Client: How does a nanobody grip a surface where leucine, methionine and valine lie among lysines, an arginine and acidic residues? It has to cover the nonpolar parts without stranding charges away from water. My target is the bacterial flavin prenyltransferase UbiX.

Target sequence: MRIIVGVTGATGVEMSYYLMQALKSIEGCKIHLVLSSGAKATWELESEIPMEKLLALADVVHDERNMAASISSGSFVTEGMIVMPCSMKSLAGIAAGYADTLIIRAADVCLKEGRKVVLVPREMPLNRIHLRNMKEAADAGCTIIPPVLTFYNGPKTIGDQINHIVGKILAQFGISYDKFVPWKGKEEIQDE

Starting nanobody: QVQLVESGGGMVQPGGSLRLSCAASGFLSENTRLSWVRRAPGKGPEWVSTIERKSGKTSYADSVKGRFTISRDNAKNTLYLQMNSLKPEDTALYYCATFDITPGLIIQHWGQGTQVTVSS

Consultant: All the structures and outcomes we discuss are computed predictions, with no experimental test behind them. Numbering is sequential along each chain, not by an antibody scheme.

Initially, the binder's CDR3 loop sets Phe99, Ile101 and Ile106 around target Leu55, while the backbone of residues 102 to 104 hydrogen-bonds to target Ser37, Lys40 and Arg65. In CDR1, Arg33 forms salt bridges with target Glu44 and Glu52. The framework contributes too, with Val37 and Trp110 against target Ala56, and Trp47 against target Pro50 and Lys53. We can call the best design so far the parent.

Client: What does Thr50Asn + Leu105Ile do?

Consultant: It underperforms in silico, so the starting design remains the parent. There, Thr50 in CDR2 rests against target Glu52, and Leu105 in CDR3 against target Asp63. The variant puts an amide at the first position and a beta-branched side chain at the second, but it cannot be placed reliably, and neither substitution can be singled out.

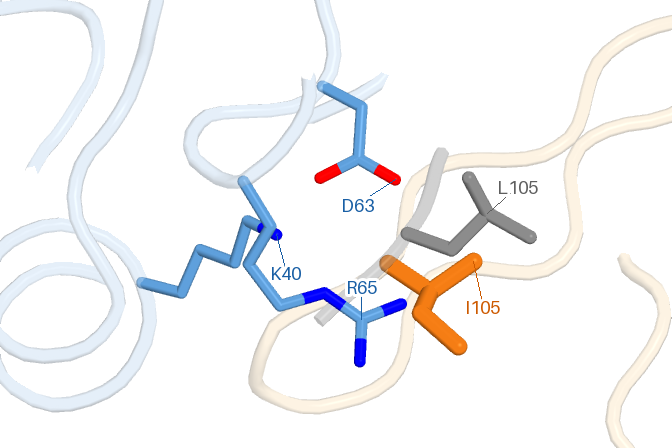
Leu105Ile, with the old side chain in gray, the new one in orange, and target Lys40, Asp63 and Arg65 in blue. Only one of the repeated predictions is pictured each time, with dashes for its possible hydrogen bonds; the text counts only contacts that most of the models share.

Client: And Gly104Ala + Ile106Val?

Consultant: This variant is predicted to bind better and becomes the parent. In CDR3, Gly104's backbone hydrogen bond to target Arg65 gives way to light contact between alanine and target Lys40 and Asp63. Ile106 reaches target Lys40, Leu55 and Val61, whereas the shorter valine keeps only Leu55. Thinner contacts do not explain a gain. Alanine may restrain the loop, but the two substitutions are not separated.

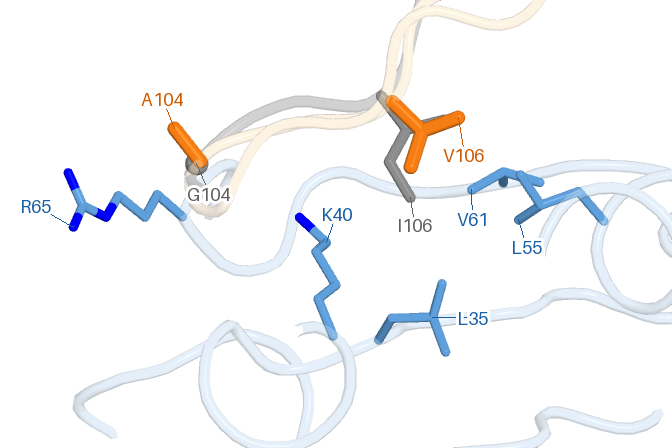
Gly104Ala + Ile106Val, with target Lys40, Leu55, Val61 and Arg65.

Client: What about Thr102Trp + Pro103Phe?

Consultant: The modelled interaction gets weaker, and the pair is dropped. Both CDR3 positions keep their backbone hydrogen bonds to target Lys40, and Phe103 adds packing against target Ser37, so the contacts show no obvious fault. Losing proline's rigidity or accommodating neighboring bulky rings might be the cost.

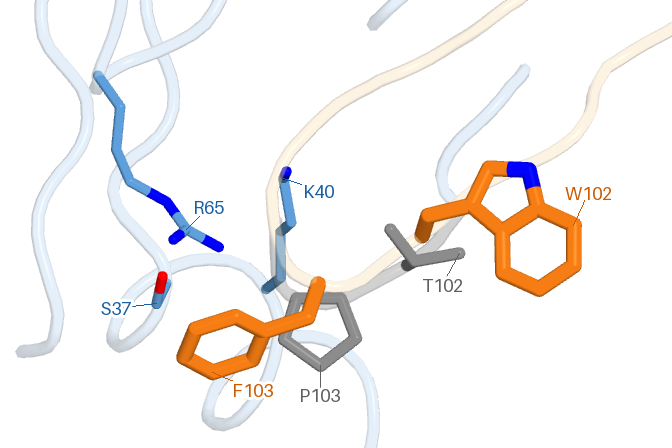
Thr102Trp + Pro103Phe, with target Ser37, Lys40 and Arg65.

Client: How does Ser35Val + Ala104Phe fare?

Consultant: It is predicted to bind about as well as the parent, which stays. Val35 in CDR1 presses on target Glu52, which serine only grazes, and Phe104 lies against target Arg65. Binder Pro45, Leu105 and Val106 also gain packing, so more contact alone does not ensure a better prediction.

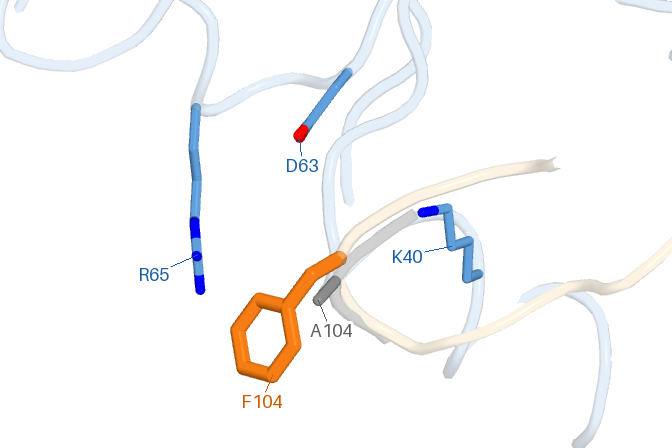
Ala104Phe beside target Lys40, Asp63 and Arg65.

Client: What happens with Ser59Glu?

Consultant: The modelled interaction is essentially unchanged, so serine stays. The longer side chain in CDR2 turns a glancing touch on target Pro50 into packing, while binder Thr102 loses its backbone hydrogen bond to target Lys40. These effects may cancel.

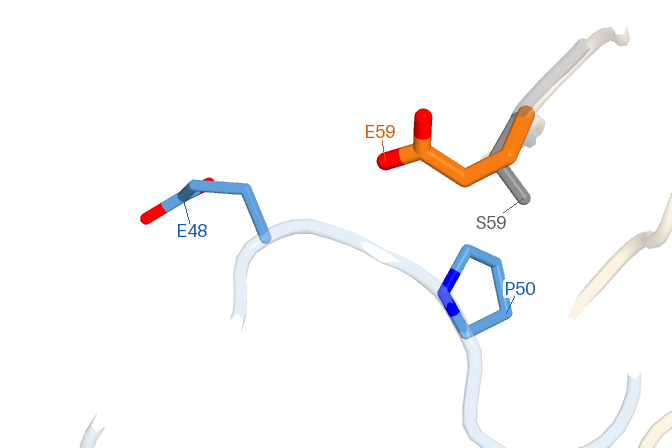
Ser59Glu near target Glu48 and Pro50.

Client: And Ile101Leu + Leu105Ile?

Consultant: That pair is predicted to impair binding and is not kept. Ile101 sits against target Met51 and Leu55, which leucine only skims. Ile105 gains a backbone hydrogen bond to target Lys40 and packing on Asp63, and binder Trp47 and Ala104 gain contacts, but binder Thr50 loses its hydrogen bond and packing with target Glu52. Altered branching may shift the fit, though either substitution could be responsible.

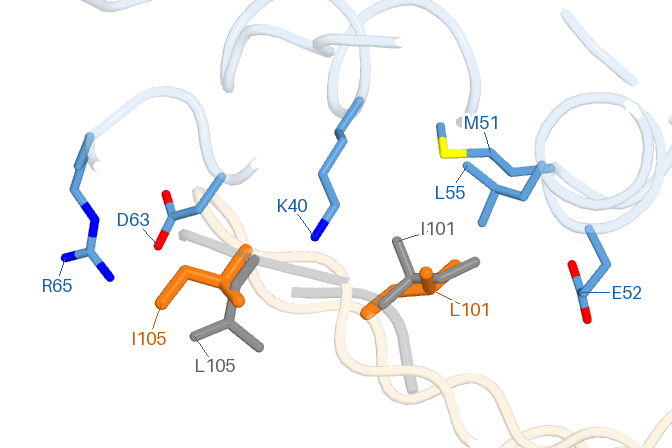
Ile101Leu + Leu105Ile, with target Lys40, Met51, Glu52, Leu55 and Asp63.

Client: What does Val106Leu change?

Consultant: It performs on a par with the parent in silico, and valine stays. Leucine keeps target Leu55 and extends to Val61, while binder Trp47 picks up target Glu52. This nonpolar patch seems to accept either aliphatic side chain.

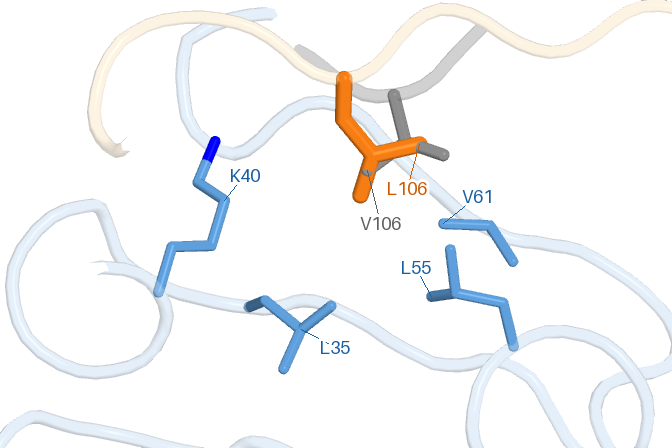
Val106Leu among target Leu35, Lys40, Leu55 and Val61.

Client: How about Ser35Arg + Ile101Tyr?

Consultant: It is predicted to bind far worse and is discarded. No dependable bound arrangement emerges. In the parent, Ser35 just reaches target Glu52, and Ile101 covers target Met51 and Leu55. Arginine could in principle pair with the glutamate, but both replacements are much larger, so crowding at either position is plausible.

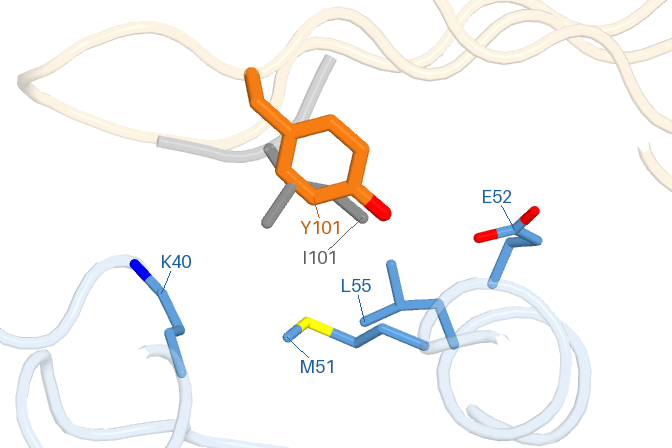
Ile101Tyr, laid onto the parent's pose, with target Lys40, Met51, Glu52 and Leu55.

Client: And Pro103Tyr + Gln108Tyr?

Consultant: The modelled interaction gets much weaker, so the parent stands. Its Pro103 makes a backbone hydrogen bond to target Lys40, and Gln108, also in CDR3, brushes target Leu55 and Val61. The variant's placement is too uncertain to describe new contacts. Both variants replacing Pro103 with an aromatic residue do poorly, suggesting that proline shapes the loop, but neither isolates it.

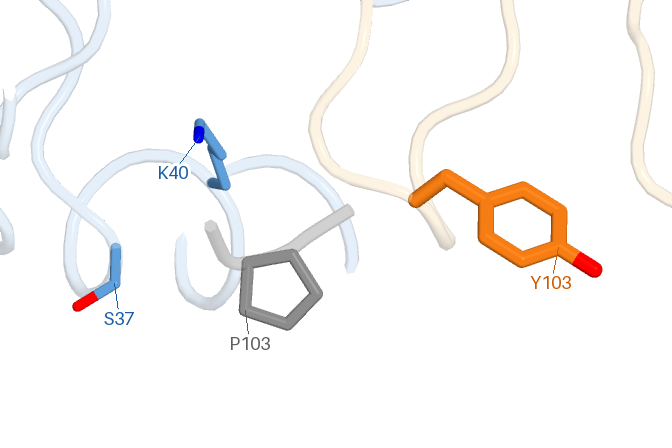
Pro103Tyr, laid onto the parent's pose, with target Ser37 and Lys40.

Client: What comes of Phe99Tyr + Ala104Thr?

Consultant: It underperforms in silico and is set aside. Tyrosine lies against target Glu52 and Leu55, as phenylalanine does. Thr104 gains packing on target Arg65 and a backbone hydrogen bond to Lys40, while binder Pro103 loses its own bond to that lysine. This pair alone cannot tell us which substitution matters.

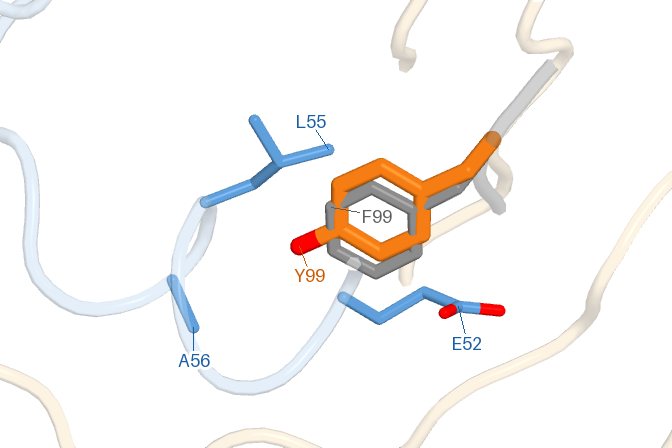
Phe99Tyr from the paired variant, with target Glu52, Leu55 and Ala56.

Client: And Phe99Tyr alone?

Consultant: It too is predicted to bind worse, so phenylalanine stays. The ring still meets target Glu52 and Leu55, but binder Trp110 loses contact with target Ala56. The only addition is a hydroxyl, which may be costly to bury or may nudge the neighboring packing apart.

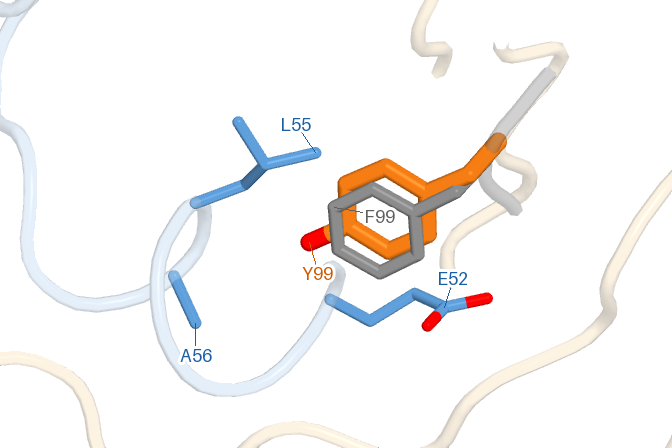
Phe99Tyr alone, with target Glu52, Leu55 and Ala56.

Client: What about Phe99Asn + Leu105Gln?

Consultant: This is predicted to impair binding severely and is dropped, with no trustworthy complex to inspect. Polar amides replace both the ring covering target Glu52 and Leu55 and the leucine loosely adjoining target Lys40 and Asp63. Losing the ring seems the likelier cause, but that is an inference.

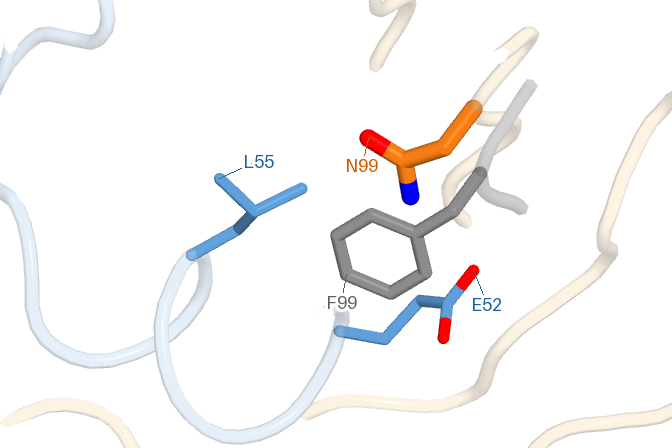
Phe99Asn beside target Glu52 and Leu55.

Client: How does Ala104Thr do by itself?

Consultant: Predicted binding is about the same, and alanine stays. Threonine keeps the faint contact with target Lys40 and Asp63 and just reaches Arg65, while binder Leu105 settles against Asp63. Position 104 looks tolerant, which points to Phe99Tyr as the liability in their earlier pairing.

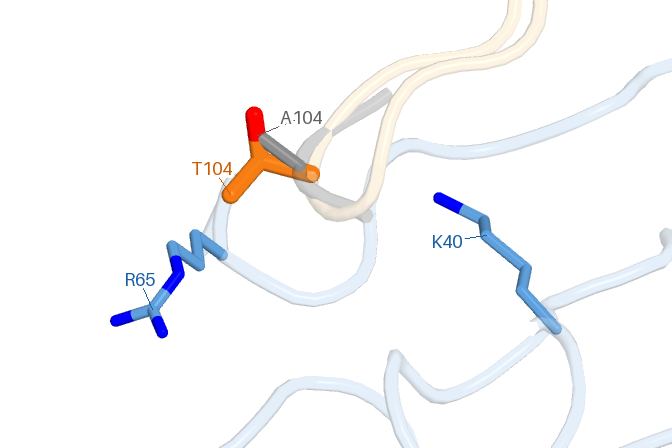
Ala104Thr near target Lys40 and Arg65.

Client: What does Gln108Lys do?

Consultant: The modelled interaction gets weaker, so it is not adopted. Where glutamine only brushes target Leu55 and Val61, lysine hydrogen-bonds to the backbone of target Leu55 and Ala58, and binder Leu105 and Val106 gain packing. The contacts do not explain the loss, although pulling a charge partly out of water may cost more than those bonds return.

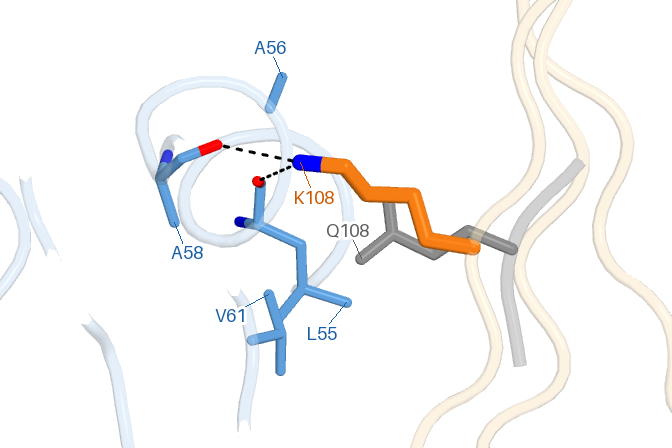
Gln108Lys with target Leu55, Ala56, Ala58 and Val61.

Client: And Gln108Ser?

Consultant: It also underperforms in silico, leaving glutamine in place. Serine gives up the light touch on target Leu55 and Val61 and finds no lasting partner. Taken with lysine, this suggests that the position suits a neutral side chain with some reach.

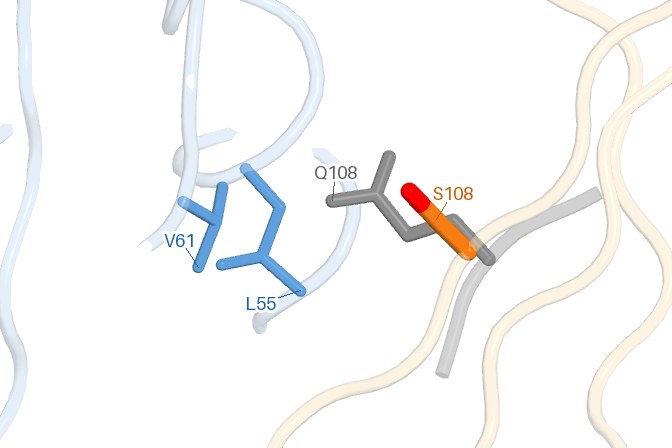
Gln108Ser near target Leu55 and Val61.

Client: What happens with Leu105Thr?

Consultant: It is predicted to improve binding and becomes the parent. Leucine hardly engages target Lys40 and Asp63, whereas threonine hydrogen-bonds to Asp63. A small hydroxyl-bearing residue plausibly suits this charged edge better than a hydrocarbon does, and here the gain belongs to a single substitution.

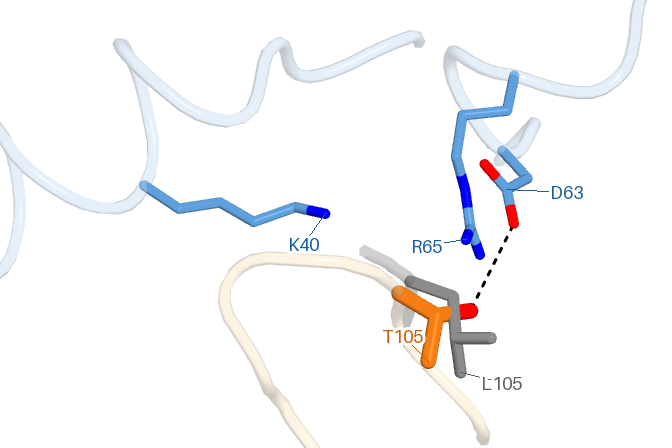
Leu105Thr with target Lys40, Asp63 and Arg65.

Client: How about Arg33His + Thr102Tyr?

Consultant: It outperforms the parent in silico, and both substitutions are carried forward. Arg33's salt bridge to target Glu52 is replaced by a hydrogen bond and packing from the compact histidine ring. Tyr102 makes a backbone hydrogen bond to target Lys40, which Thr102 scarcely contacts in this parent, and binder Ser59 gains packing on target Pro50. A closer fit may outweigh the lost charge pairing, but the credit cannot be divided.

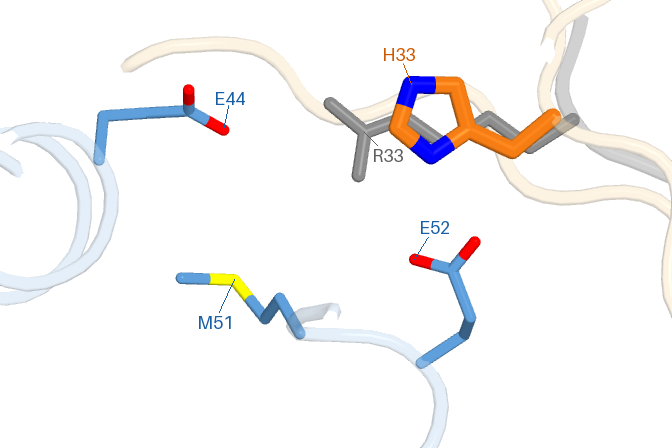
Arg33His with target Glu44, Met51 and Glu52.

Client: And Phe99Arg?

Consultant: It is predicted to bind far worse, and the parent is retained. The phenyl ring that covers target Glu52 and Leu55 is gone, and the variant has no convincing placement. Although the glutamate offers an opposite charge, every more polar replacement here fares poorly, which suggests that nonpolar packing matters more.

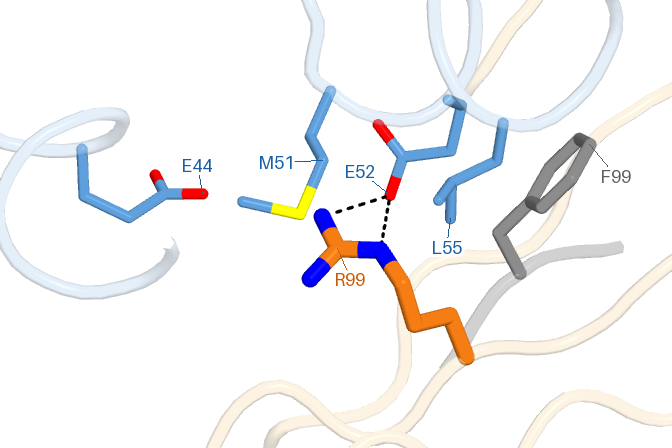
Phe99Arg with target Glu44, Met51, Glu52 and Leu55.

Client: Which design comes out best overall?

Consultant: The one carrying Arg33His + Thr102Tyr + Gly104Ala + Leu105Thr + Ile106Val. It is predicted to bind far better than the starting nanobody, with moderate confidence in the modelled interface.

Final sequence: QVQLVESGGGMVQPGGSLRLSCAASGFLSENTHLSWVRRAPGKGPEWVSTIERKSGKTSYADSVKGRFTISRDNAKNTLYLQMNSLKPEDTALYYCATFDIYPATVIQHWGQGTQVTVSS

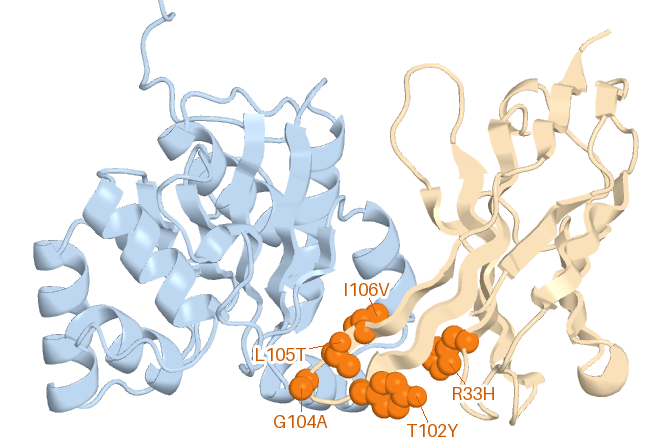
The whole final complex, with the target in pale blue, the binder in pale orange, and side chains that differ from the start as orange spheres.

Client: So what does this target want from a binder?

Consultant: The predictions favor a nonpolar center over target Leu55, made of a plain phenyl ring at binder position 99, isoleucine at 101, which also reaches target Met51, and valine or leucine at 106. Framework Val37, Pro45, Trp47 and Trp110 extend the packing, though no variant probes them.

Around that center, they favor compact polar side chains. Binder His33 and Thr50 hydrogen-bond to target Glu52, and Thr105 meets target Asp63, although in the final complex that contact is packing rather than a hydrogen bond. The backbone of binder Tyr102 and Pro103 holds target Lys40, glutamine is preferred at 108, and positions 59 and 104 allow some latitude.

They disfavor added polarity or charge at 99 and lysine or serine at 108. On the weaker evidence of paired substitutions, they also argue against aromatic residues in place of Pro103 and much larger side chains at 35 and 101. Extra contacts or a nearby opposite charge are not enough by themselves to improve predicted binding.